The target is a bacterial four helix bundle protein: MSTFNDYRNLEVWQRAMGIAKEIYCLTKSFPPSELYGLTSQMRRATVSIPANIAEGWGRRYTAEFIRFLRQANGSRTELETHLLLSAKIGLSKQERIQPLLTELHILGKRLLRLERTLKQKKNS

The starting binder is a nanobody: EVQLVESGGGQVETGGSLRLSCQASGSISSINSIAWFRQRPGKEREFVATISLTTDMITYGSSVKGRFTISRDNAKSTVYLQMNSLKPEDTAVYYCYAALDYGDSWGQGTQVTVSS

The site is a mostly helical surface, including the target's Lys21, Glu22 and Cys25 and the stretch from Lys93 to Glu103. Nanobody numbering is sequential, not an antibody scheme. All structures and binding outcomes here come from computation, not measurement.

What do Tyr97Asn and Tyr102Phe do in CDR3? The predicted effect is strongly negative, with no reliable docking. Tyr97 originally rests against the target's Glu95 and Arg96, and Tyr102 against its Ser29. Losing either the first ring or the second hydroxyl could be responsible.

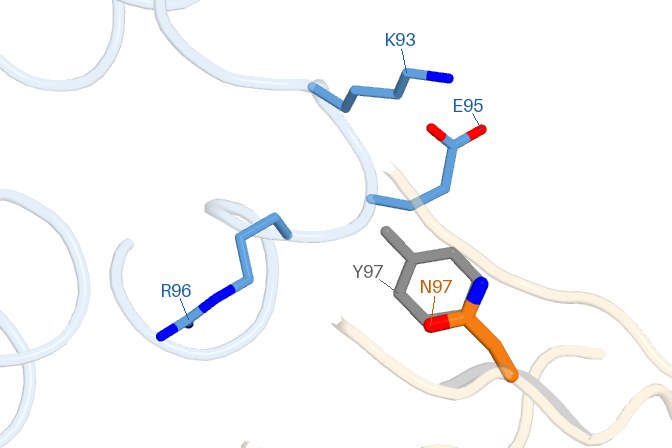
Tyr97Asn overlaid on the earlier pose near target Lys93, Glu95 and Arg96, with the old side chain gray, the new one orange and target residues blue. In every panel, a dashed line is a polar contact in that particular model; only those that persist from model to model count as bonds in the text.

How do Leu53Arg and Met57Phe fare in CDR2? This variant is a poorer predicted binder. Neither residue at 53 makes lasting contact, while position 57 moves from the target's Gly18 to its Gln14 and Arg15. Binder Asn32 gains a hydrogen bond to target Lys21, but binder Ala99 leaves target Arg96, suggesting a shifted fit.

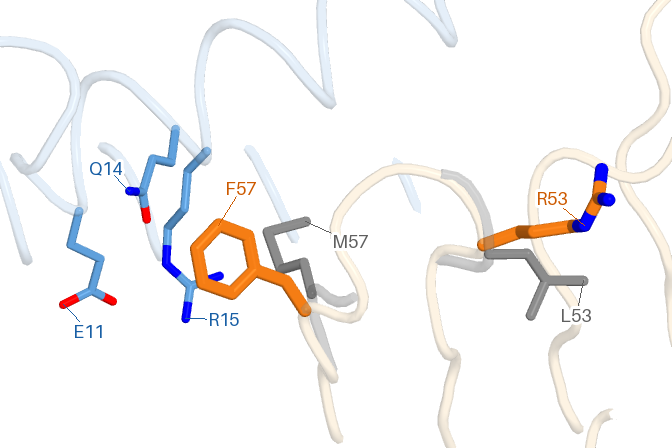
Met57Phe and Leu53Arg near target Glu11, Gln14 and Arg15, with the old binder overlaid on the new pose.

What about Ser52Asp, also in CDR2? It is computed to be highly unfavorable, leaving the placement uncertain. Serine hydrogen-bonds to the target's Glu22, so aspartate probably replaces a suitable donor with a repelling charge.

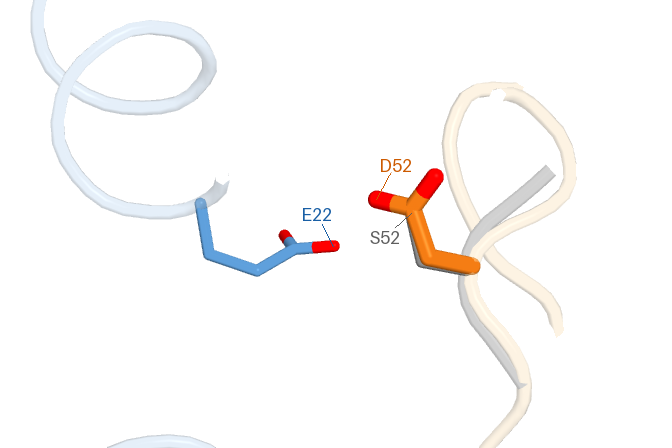
Ser52Asp overlaid on the earlier pose beside target Glu22.

How does CDR2 respond to Thr59Tyr? The predicted effect is very negative, and no convincing complex forms. Threonine lies against the target's Thr102 and Glu103, hydrogen-bonding to the latter. A ring may be too bulky here.

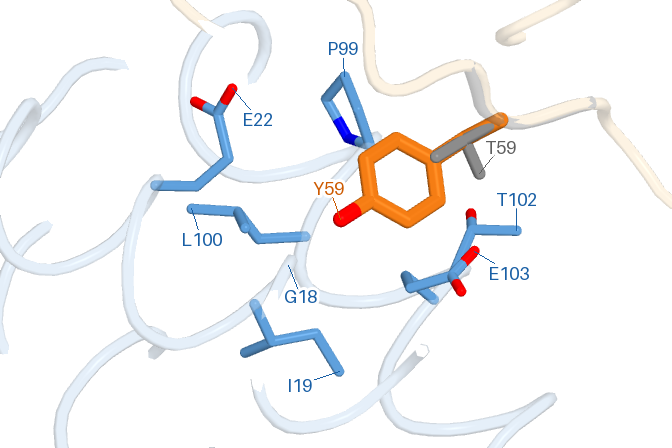
Tyr59 from Thr59Tyr overlaid on the earlier pose near target Glu22, Pro99, Thr102 and Glu103.

What follows from Ser33Thr in CDR1 with Thr55Val in CDR2? The result is a much poorer predicted binder, without a dependable pose. Ser33 has no stable contact, while Thr55 touches the target's Lys21. Valine removes a hydroxyl beside charged residues, a plausible cost, though position 33 could also matter.

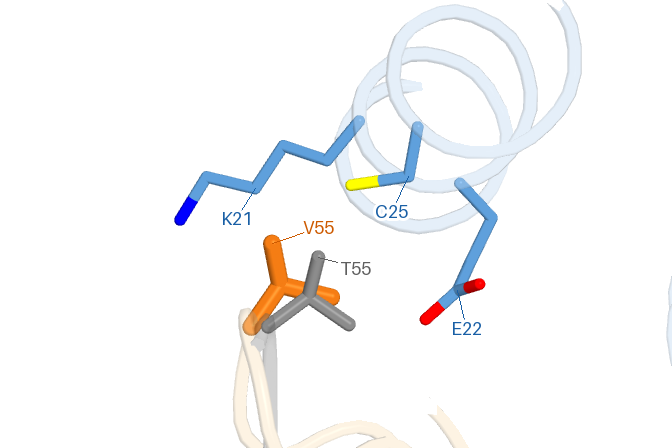
Thr55Val overlaid on the earlier pose near target Lys21, Glu22 and Cys25.

And Thr54Asn with Thr59Val, both in CDR2? The pair is computed to be favorable and becomes the running best. Position 54 trades a glancing contact with the target's Glu22 for one with its Cys25. Valine, similar in shape to threonine, still meets the target's Thr102 and Glu103 but drops the hydrogen bond. Fit may matter more than that bond, although neither mutation is tested alone.

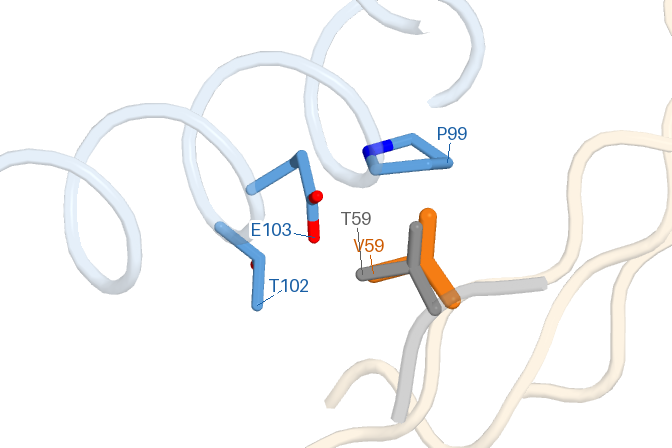
Thr59Val beside target Pro99, Thr102 and Glu103.

Where do Asn54Phe in CDR2 and Tyr97His in CDR3 lead? Their predicted effect is sharply negative, and docking becomes unreliable. Asn54 only grazes the target's Cys25, while Tyr97 leans on its Glu95. Added bulk at 54 or a smaller, more polar ring at 97 might spoil the fit.

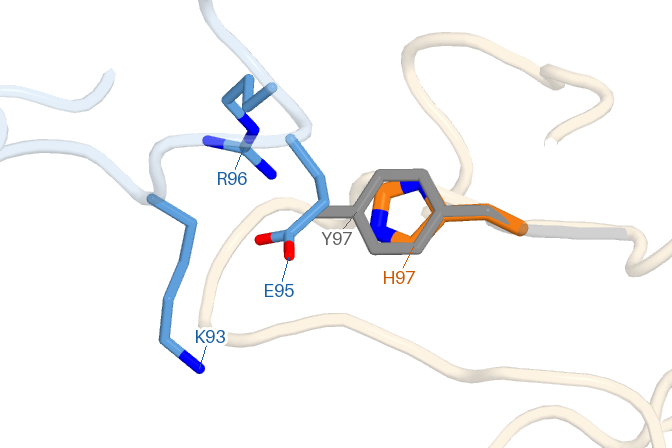
Tyr97His overlaid on the earlier pose near target Lys93, Glu95 and Arg96.

What does Val59Trp do in CDR2? It gives a far poorer predicted binder with no settled position. As with tyrosine, a large ring probably overfills the space valine occupies against the target's Thr102 and Glu103.

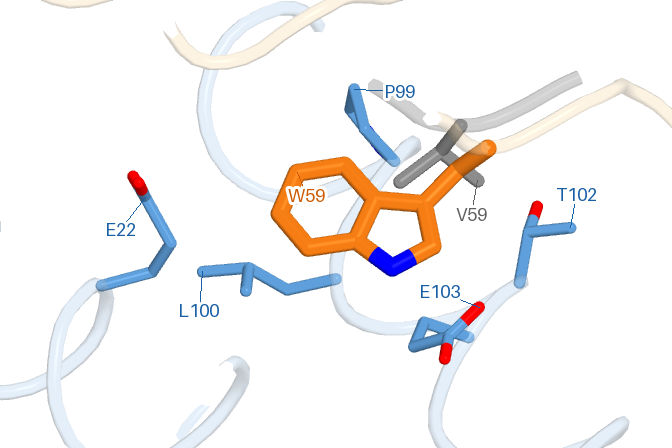
Val59Trp near target Glu22, Pro99, Leu100, Thr102 and Glu103.

How about Ser52Val in CDR2 with Leu100Pro in CDR3? This is computed to be strongly unfavorable, with no credible pose. Valine cannot keep serine's hydrogen bond to the target's Glu22. The binder's Leu100 has no lasting contact, but proline could distort its loop.

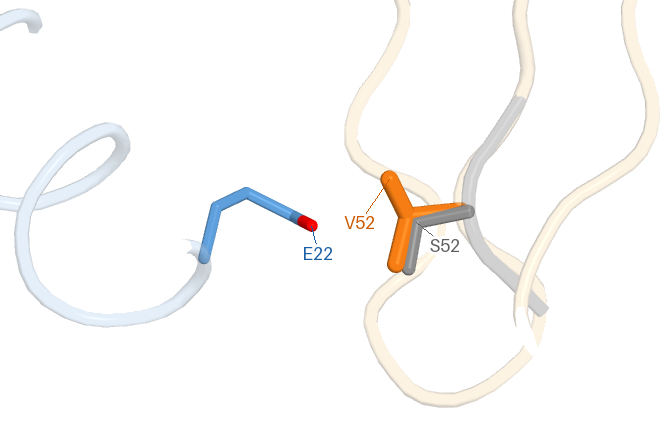
Ser52Val overlaid on the earlier pose beside target Glu22.

What comes of Asn32Gln in CDR1? The predicted effect is positive, and this variant becomes the running best. Asparagine has no steady partner, whereas glutamine lies against the target's Cys25 and hydrogen-bonds to both that residue's backbone and target Arg96. One extra methylene apparently brings the amide within reach of two helices.

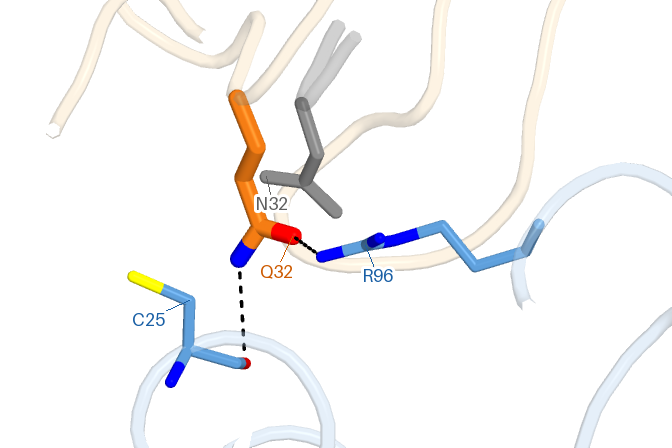
Asn32Gln with target Cys25 and Arg96.

How do Ala99Glu and Asp101Leu play out in CDR3? They make a much poorer predicted binder that docks uncertainly. Ala99 sits against the target's Arg96, and Asp101 brushes its Ser29. Glutamate may lack room despite the complementary charge, or leucine may suit the polar surroundings badly.

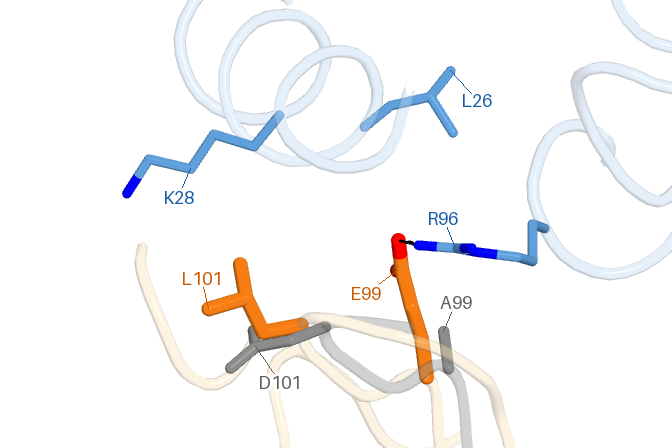
Ala99Glu and Asp101Leu near target Leu26, Lys28 and Arg96.

What happens with Val59Met in CDR2 and Asp104Gly in CDR3? The predicted effect is heavily negative, and the pose becomes doubtful. Methionine is longer than the valine facing the target's Thr102 and Glu103, and glycine cannot keep Asp104's salt bridge to target Lys93. Either could explain the result.

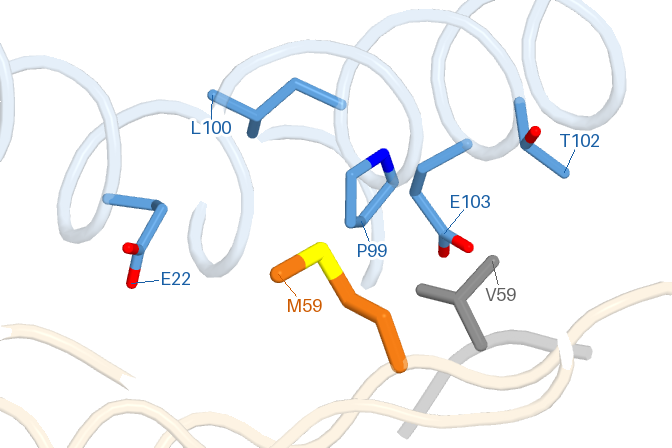
Val59Met near target Glu22, Pro99, Leu100, Thr102 and Glu103.

What of Ser52Arg and Thr55Glu in CDR2? Together they are computed to be very unfavorable, yielding no trustworthy complex. In the running best, both original hydroxyls hydrogen-bond to the target's Glu22, and Thr55 also touches its Lys21. Arginine may be too long, while the new glutamate may repel Glu22.

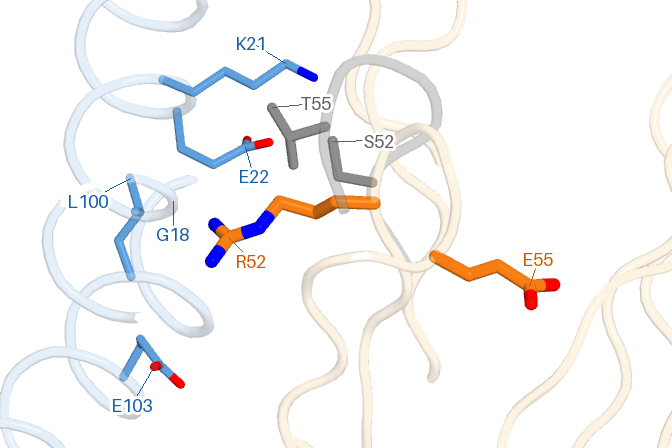
Ser52Arg and Thr55Glu near target Gly18, Lys21, Glu22 and Glu103.

How do Met57Gly in CDR2 and Asp104Asn in CDR3 turn out? The variant is a far poorer predicted binder, with no clear placement. Glycine removes the side chain now resting on the target's Glu22, and asparagine removes the charge paired with its Lys93. Their separate costs are unknown.

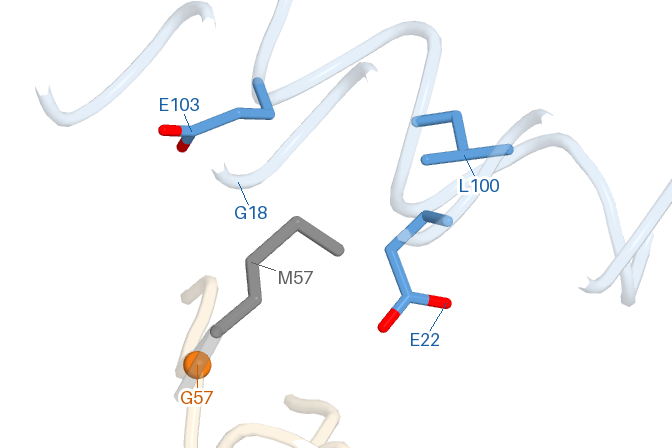
Met57Gly overlaid on the earlier pose near target Gly18, Glu22, Leu100 and Glu103.

What results from Thr55Ser and Asp56Pro in CDR2? The predicted effect is positive, making this the running best. Serine packs less against the target's Glu22 but keeps the hydrogen bond to it and the contact with target Lys21. Position 56 has no steady contact before or after. Elsewhere, binder Tyr97 regains target Arg96, and binder Asp101 forms a salt bridge with target Lys28. The smaller side chain or a stiffer loop may let the nanobody settle differently.

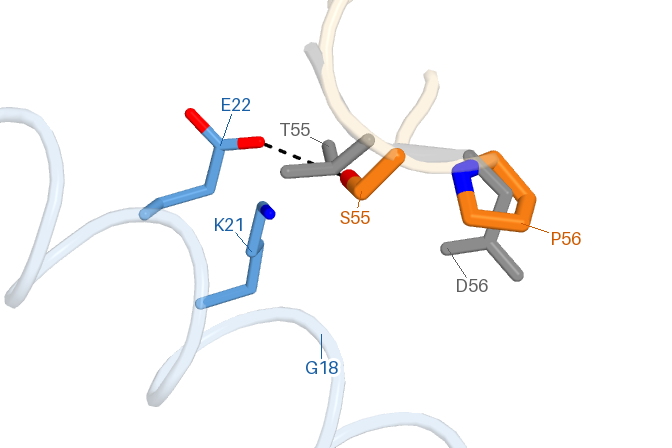
Thr55Ser and Asp56Pro near target Gly18, Lys21 and Glu22.

What do Gln32Leu in CDR1 and Asp104Asn in CDR3 bring? They are computed to be highly unfavorable, with no dependable docking. Leucine cannot make glutamine's hydrogen bonds to the target's Cys25 and Arg96, and asparagine cannot form the salt bridge to its Lys93. Both losses may contribute.

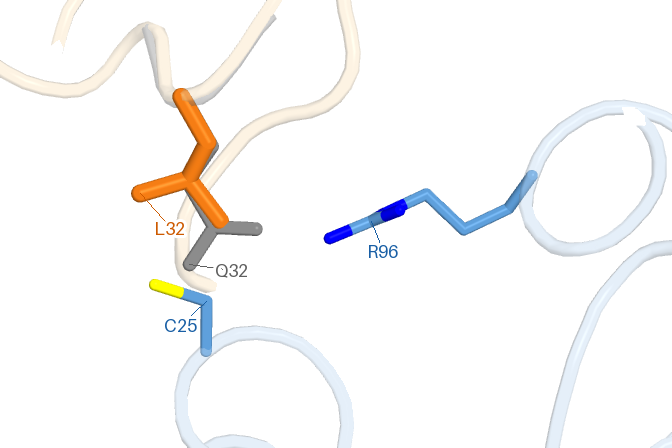
Gln32Leu overlaid on the earlier pose near target Cys25 and Arg96.

The overall best carries Asn32Gln, Thr54Asn, Thr55Ser, Asp56Pro and Thr59Val, and is a far better predicted binder than the start, with a confidently modelled interface: EVQLVESGGGQVETGGSLRLSCQASGSISSIQSIAWFRQRPGKEREFVATISLNSPMIVYGSSVKGRFTISRDNAKSTVYLQMNSLKPEDTAVYYCYAALDYGDSWGQGTQVTVSS

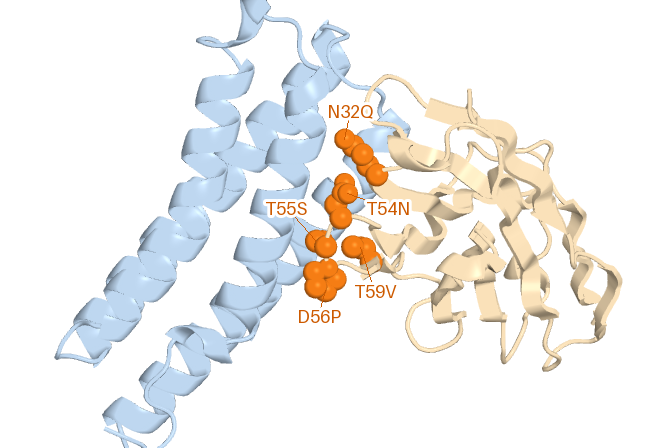
The final complex, with the target pale blue, the binder pale orange and side chains that differ from the start as orange spheres.

For this target, the predictions favor small hydroxyl side chains at binder positions 52 and 55 facing target Glu22, glutamine at 32 linking target Cys25 and Arg96, and a compact residue such as valine at 59 against target Thr102 and Glu103. Asn54 and Pro56 belong to the favored design, though neither is tested alone.

The modelled interface also uses binder Met57 against target Glu22, Leu100 and Glu103, and binder Tyr97 and Ala99 against target Arg96. Binder Asp101 and Asp104 pair with target Lys28 and Lys93. The untested framework aromatics Phe37 and Trp106 cover target Glu95, while Phe47 covers target Pro99 and its neighbors.

The clearest things to avoid are an acid at binder position 52 and large rings at 59. The predictions also favor keeping Tyr97 and Asp104, though that evidence comes only from paired mutations.